Reading the interface of a minibinder and a GIY-YIG protein

The surface this binder covers is a stretch of helices and neighbouring loops, where exposed nonpolar side chains lie among many basic ones. It belongs to a GIY-YIG domain-containing protein from a viral metagenome, possibly just one domain of that protein. Every structure and binding effect here is computed, and none is measured.

Target sequence: MEGPWYCYILRNKNPQYAHLTYNGSTNSPKRRLRQHNEEISGGARYTHGRGGGWEIYALVTGFPDHKNALSCEWRIKHTLGQPGKRPPHHCGMRGRIIGLGEVLKLDRWTKQCAMANKDMNLTLYLAHDVVGLIDVETLPANIDMFAGIPEF

Starting minibinder, 92 residues: QEQQELEQLIESYRQTFRFLLEIAKEWLSEEDYRAYRRRISEAEESLPNYTLEQLEQMPEPGEQYEDDFEELLRRGGRRGRRDRDYDDDYDQ

Folding the sequences together gives this model.
């Protein structure tokens, strides 16, 4: 499957699941979101059984290949650079965005990543209600930030 | 066309598996890594046996094998980790 490659974070519109988030990577965000929402098969164990309601509220793209997207996805899940749970201030709908901002400032997401992050041209999209959680002035120059999640 | 799409999807899974093995090698004990690598190798050997439709409709292998990896690390209290610092409900 050809790119472009995306990293995304989901939140859930149903109040029962508003505390839940999930992140992944894909080259087809529209199809992947339909999978998470159980409109087609192939979703994730975590997002299954929630009756749908998932939406993308953070999206990163511009990765040159799949490996770099996988590296970024892993680091979004593991903001301290080690396996296991994220710290509490990087959890929840708002905390995931704060953690994402820290991840995007790193030089490399994983030790195995062959490319320095600064050698990529990345674009960050954030939903309007969370865009203020990342100060654009703190992001590296190679990252452009926009309010609003693009239509797919 | 469909054969090209299948080969691309298989290669995508292989890249995911290689990535997961590199992370697992860094963080798992030698014994747990060998068990994990064996599971990954079996999954990779099976990839050519799927049709495109079957593979597209499966849960992504990276997510399943990432779950397996996290479970091995969660048991990794043998590494002295404090794992009660987060709410799991927010992180999956």

Each mutant is compared with the parent sequence, meaning the best design so far. Mutations are always in the binder, and the residues they touch are the target's.

Problem. A mutant has methionine in place of Phe19, aspartate in place of Glu56 and methionine in place of Arg81. Phe19 rests against target Leu70, Ser71 and Trp74, Glu56 meets Arg31 and Gln35, and Arg81 has no stable partner. Is predicted binding tighter or looser?

Solution. Much looser, with no reliable bound structure. Losing a ring from a nonpolar patch is a plausible cause, but the three mutations cannot be separated here.

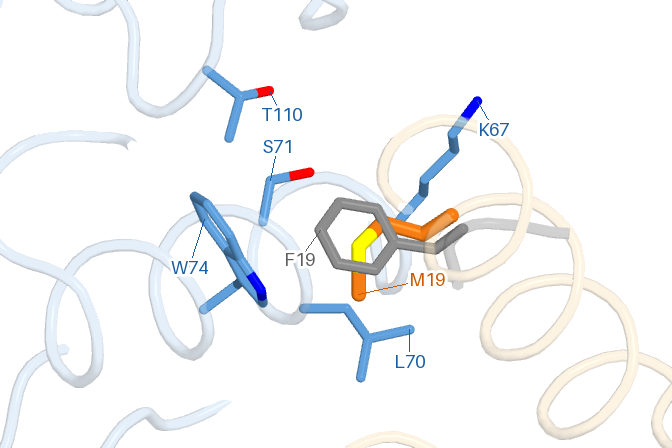
Methionine in place of Phe19 near target Leu70, Ser71 and Trp74, with the old side chain gray, the new one orange and the target blue. Each close-up shows one of several predicted models, with close polar atoms joined by dashes; the text counts only contacts that most of the models share.

Problem. Take methionine in place of Arg81, which has no lasting contact, and serine in place of Asp91, which forms a salt bridge with target Arg86. Is this bad news for predicted binding?

Solution. No, it is neutral news, and the parent sequence stays. Met81 settles against target Pro83, Ser91 only grazes His19, and binder Tyr90 loses its backbone hydrogen bond to Arg86. The salt bridge seems dispensable, unless the new packing compensates.

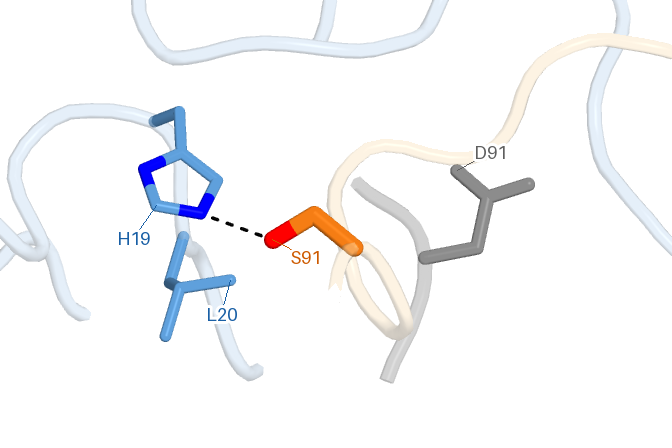
Serine in place of Asp91 near target His19 and Leu20, with the old binder overlaid on the new pose.

Problem. Glycine in place of Glu60 removes a salt bridge with target Arg32. It comes with tyrosine in place of Asp89, which makes a backbone hydrogen bond to Tyr46. Does the pair help or harm modelled binding?

Solution. Neither, really, so it is left behind. Gly60 brushes target Arg32 and Gly42, and Tyr89 finds no regular partner. These loop contacts probably contribute little.

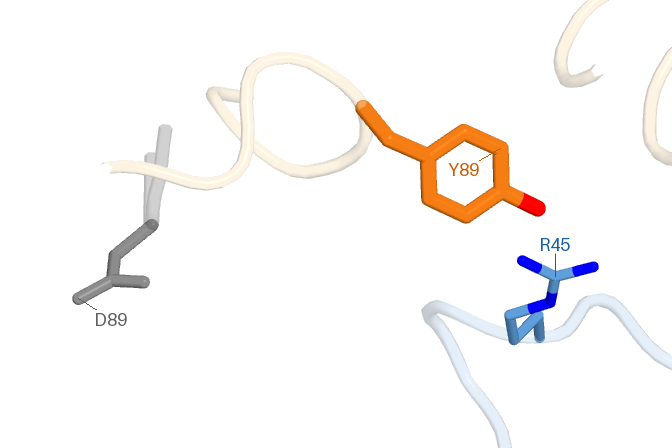
Tyrosine in place of Asp89 near target Arg45, with the old binder superimposed.

Problem. Consider threonine in place of Gln8, serine in place of Phe19 and tryptophan in place of Asp88. Gln8 touches target Met1, Phe19 covers the Leu70 and Trp74 patch, and Asp88 holds nothing steadily. Is binding expected to be better, or not?

Solution. Not. It is far worse, and no convincing complex emerges. Small, polar serine would cover that patch poorly, though the other mutations may contribute.

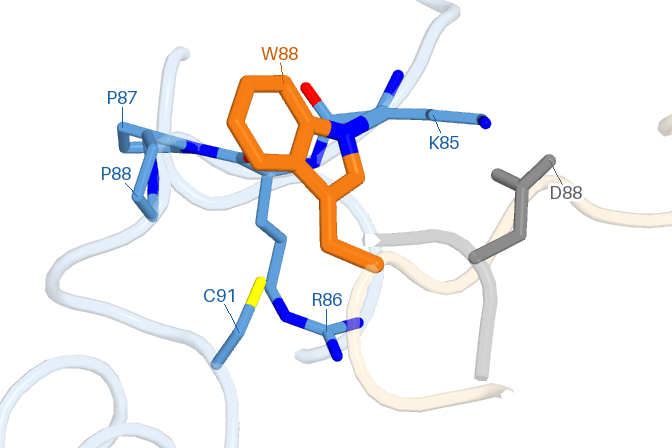
Tryptophan in place of Asp88 beside target Lys85, Arg86, Pro87, Pro88 and Cys91.

Problem. With glycine in place of Phe19, the contact with target Leu70, Ser71 and Trp74, and serine in place of Asp89, the link to Tyr46, is the mutant a tighter or looser predicted binder?

Solution. Far looser, again without a trustworthy pose. Glycine offers no side chain and tends to destabilize helices. Since Asp89 has already been replaced without evident cost, suspicion falls on position 19.

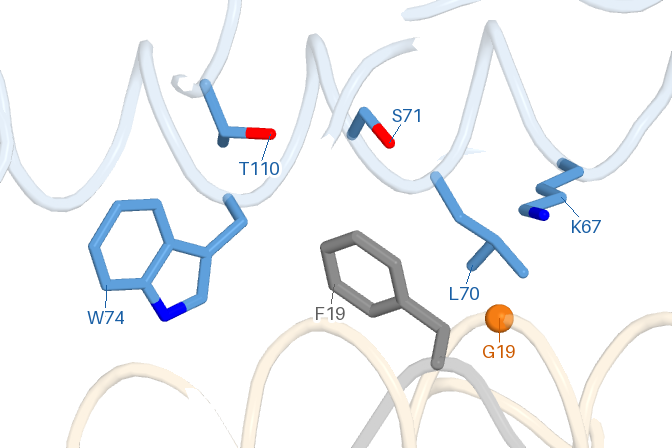
Glycine in place of Phe19 near target Lys67, Leu70, Ser71, Trp74 and Thr110.

Problem. This mutant has aspartate in place of Glu56, proline in place of Glu66 and isoleucine in place of Phe69. Glu56 leans on target Arg31, Glu66 pairs with Lys77 but sits near the like-charged Glu73, and Phe69 lies against Pro83. Does computed binding suffer?

Solution. No, it is about level, and the parent sequence stands. Asp56 gains a salt bridge to target Arg31, Pro66 gives up both attraction and repulsion, and Ile69 hardly reaches Pro83. Gains and losses may cancel. The tolerance of Asp56 here, and of Met81 earlier, further implicates position 19 in the first mutant.

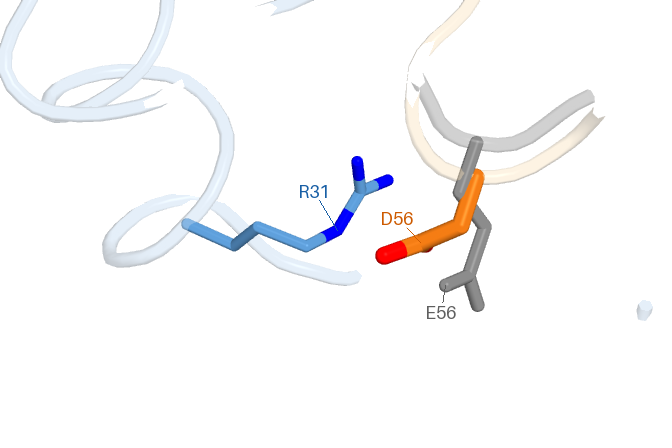
Aspartate in place of Glu56 beside target Arg31.

Problem. Ser12 skims target Trp5 and His66, while Glu63 hydrogen-bonds to Tyr22, pairs with Arg32 and touches Ala44. Do glutamine in place of Ser12 and aspartate in place of Glu63 help or harm predicted binding?

Solution. They help, and both enter the parent sequence. Gln12 lies against target Trp5, and Asp63 keeps the same partners. Binder Gln15 now meets His66 and binder Glu66 bonds to His78, although Tyr90 releases Arg86. Glutamine's longer reach may explain the gain, but neither mutation is tested alone.

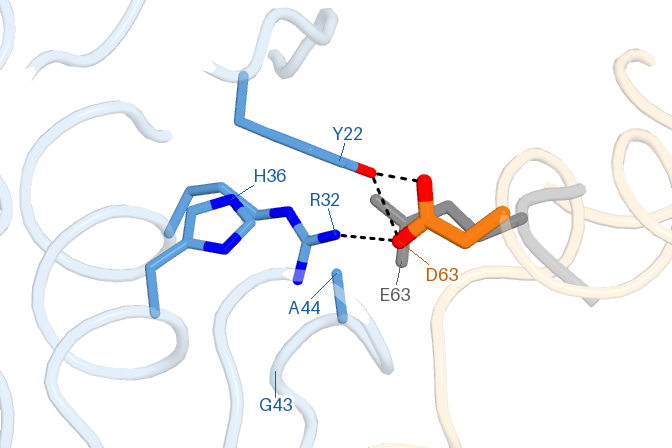
Aspartate in place of Glu63 among target Tyr22, Arg32, His36, Gly43 and Ala44.

Problem. Now take arginine in place of Glu11, lysine in place of Asp63 and asparagine in place of Asp67. Glu11 touches target Met1, Asp63 binds Tyr22 and Arg32, and Asp67 pairs with Arg45. Is modelled binding better, or not?

Solution. Not better, but essentially unchanged, so none is kept. Lys63 rests on target Tyr22, close to the positive Lys77, and Asn67 loses its partner. A new salt bridge from Arg11 to target Glu2 may compensate, but the contacts do not fully explain such tolerance.

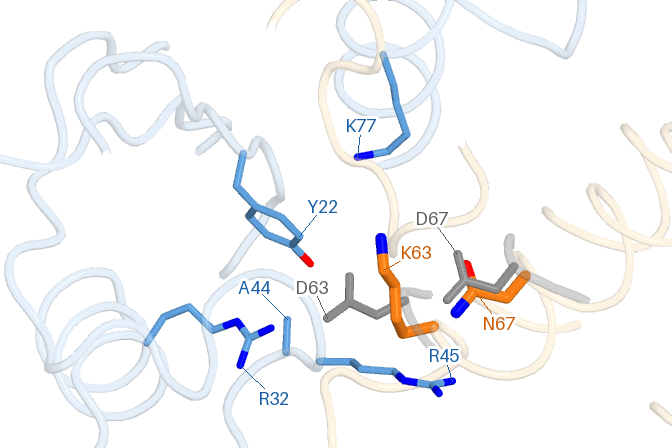
Lysine in place of Asp63 and asparagine in place of Asp67, with target Tyr22, Arg32, Ala44, Arg45 and Lys77.

Problem. Asp83 forms a salt bridge with target Lys85, and Asp88 has no consistent contact. With serine in place of Asp83 and asparagine in place of Asp88, is predicted binding tighter or looser?

Solution. Neither; it roughly matches the parent sequence, which remains. Ser83 lets go, Asn88 just brushes target Tyr46, and binder Asp67 loses its bridge to Arg45. Such charge pairs may be worth little because water competes for them.

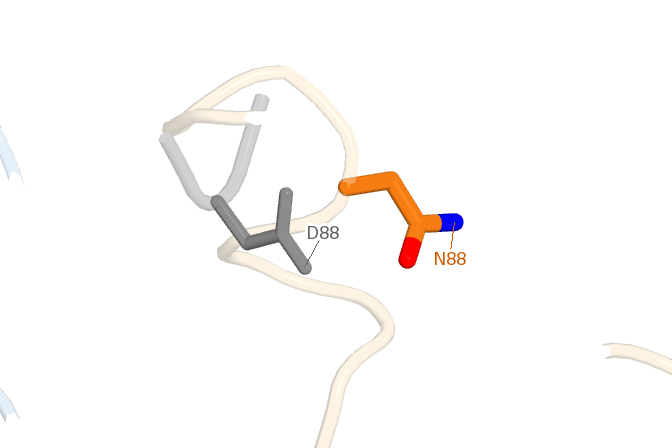
Asparagine in place of Asp88, with the old binder overlaid and no target residue near enough to draw.

Problem. Leu73 sits against target Pro83, and Asp89 now grazes Arg86, Cys91 and Gly92. Are lysine in place of Leu73 and phenylalanine in place of Asp89 bad news for expected binding?

Solution. No, the news is neutral, and neither is adopted. Lys73 keeps only slight contact with target Pro83, and Phe89 skims His19. A nonpolar ring presumably gains little without a surface to bury it.

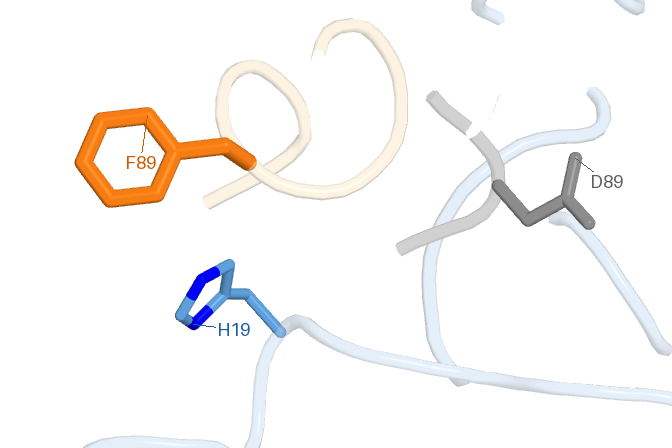
Phenylalanine in place of Asp89 near target His19, with the old binder superimposed.

Problem. Glu11 touches target Met1, and Glu60 leans on Arg32. Do leucine in place of Glu11 and aspartate in place of Glu60 help or harm computed binding?

Solution. Neither, so the parent sequence holds. Leu11 makes no lasting contact, while Asp60 stays against target Arg32. Both positions appear forgiving.

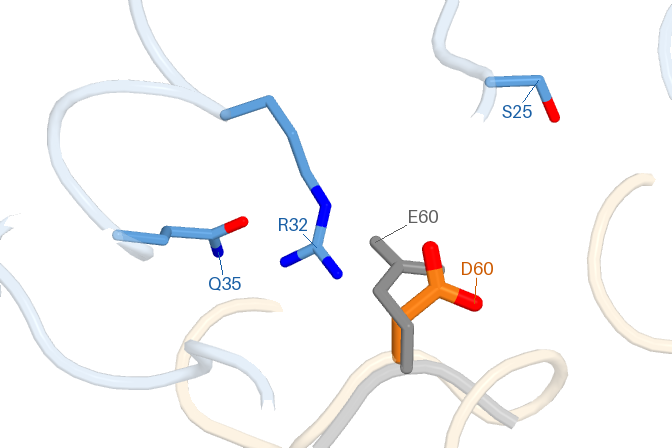
Aspartate in place of Glu60 near target Ser25, Arg32 and Gln35.

Problem. Ile23 contacts target Trp74 and Thr110, and Asp63 engages Tyr22, Arg32 and Ala44. Is predicted binding better with valine in place of Ile23 and phenylalanine in place of Asp63, or not?

Solution. Not. It is worse, and the mutant is dropped. Val23 keeps target Trp74 but loses Thr110, and Phe63 merely brushes Arg45. Binder Glu66 and Phe69 also lose hold of His78 and Pro83. Since a mutant with Lys63 held level, the ring's bulk or the shorter valine is a likelier cause than lost charge alone.

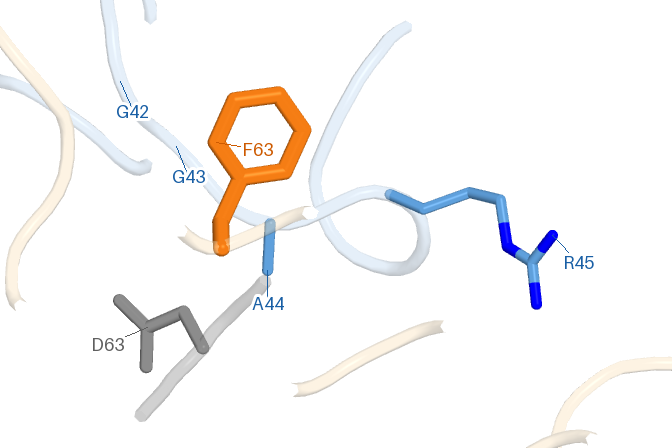
Phenylalanine in place of Asp63 near target Gly42, Gly43, Ala44 and Arg45, with the old binder overlaid.

Problem. Gln57 rests on target Ser41, and Leu73 on Pro83. Do serine in place of Gln57 and tryptophan in place of Leu73 make a tighter or looser predicted binder?

Solution. Tighter, and both are carried forward. Ser57 makes a backbone-to-backbone hydrogen bond with target Gly42, and Trp73 lies on Pro83. A small side chain may let the backbones approach, and broad aromatic rings suit proline, so either could be responsible.

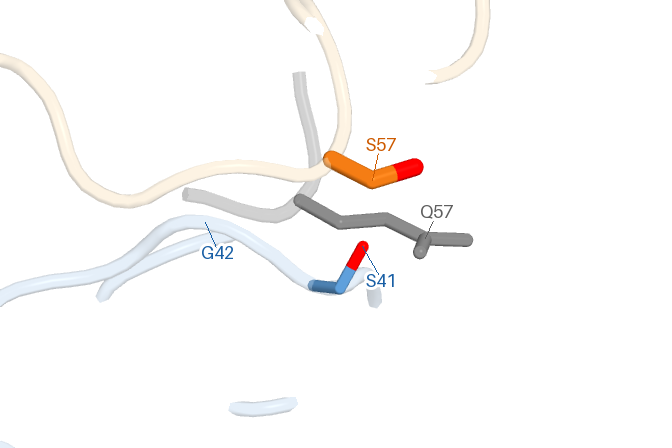
Serine in place of Gln57 beside target Ser41 and Gly42.

Problem. Consider glutamate in place of Gln8, methionine in place of Phe19 and arginine in place of Glu70. Gln8 grazes target Glu2, Phe19 covers Leu70, Ser71 and Trp74, and Glu70 hydrogen-bonds to His78 and the Gly84 backbone. Is this bad news for modelled binding?

Solution. Yes, it suffers greatly, and the parent sequence is retained. Glu8 faces the like-charged target Glu2, Met19 keeps Leu70 and Trp74 but loses Ser71, and Arg70 holds only His78. Flexible methionine probably cannot match the flat ring, though the charge changes may add to the damage.

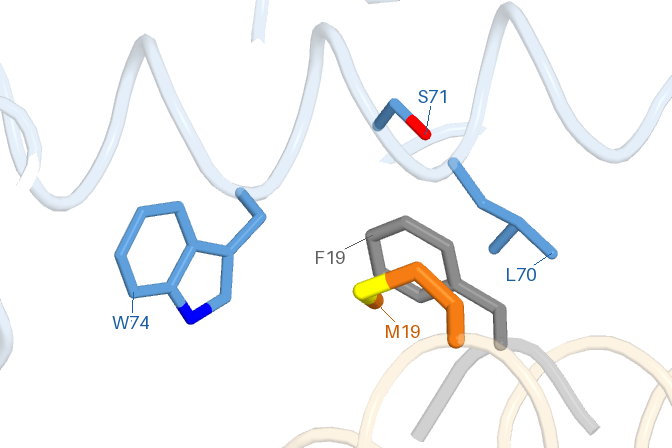
Methionine in place of Phe19 with target Leu70, Ser71 and Trp74.

Problem. Take lysine in place of Tyr50, histidine in place of Glu66 and leucine in place of Glu70. Tyr50 has no stable contact, Glu66 touches target Lys77 near the acidic Glu73, and Glu70 bonds to His78 and Gly84. Do they help or harm predicted binding?

Solution. They help, and all three are kept. His66 rests on target Lys77 and His78 and hydrogen-bonds to the latter, Leu70 also presses on His78, and Lys50 stays free. Binder Trp73 gains Gly84 and Asp91 gains Thr21, although Asp63 now sits near target Glu73. Closer packing around His78 is a plausible reason, but no mutation can claim sole credit.

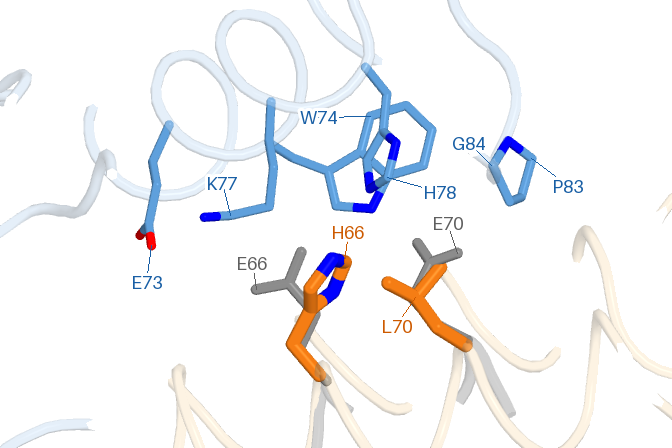
Histidine in place of Glu66 and leucine in place of Glu70, with target Glu73, Trp74, Lys77, His78, Pro83 and Gly84.

That mutant is the best overall, with a confidently modelled interface and predicted binding far better than at the start. It carries Gln12, Lys50, Ser57, Asp63, His66, Leu70 and Trp73.

Final sequence: QEQQELEQLIEQYRQTFRFLLEIAKEWLSEEDYRAYRRRISEAEESLPNKTLEQLESMPEPGDQYHDDFLELWRRGGRRGRRDRDYDDDYDQ

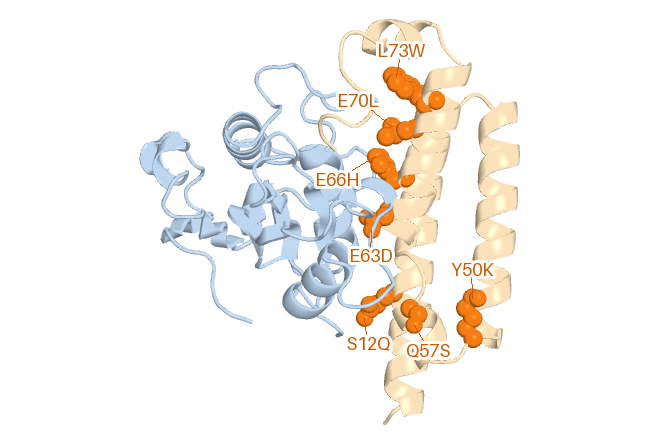
The final complex, with the target pale blue, the binder pale orange and side chains that differ from the start as orange spheres.

For this target, the predictions favor a large aromatic side chain at binder position 19, over target Leu70, Ser71 and Trp74, with binder Ile23 alongside. Every mutant lacking Phe19 fares far worse, although each also has other mutations. They also favor packing on the target's His78 and Pro83, supplied by binder His66, Leu70, Phe69 and Trp73. Around these patches, the favored binder residues are glutamine at 12 against target Trp5, serine at 57 beside Gly42 and a short acid at 63 facing Tyr22 and Arg32.

The models argue against replacing Phe19, and against combining a shorter residue at 23 with a bulky ring at 63. Placing an acid beside target Glu2 is also suspect. Salt bridges from the binder's acidic tail appear in the final model, but mutants that remove such bridges barely shift predicted binding, so the predictions favor securing the packed patches first.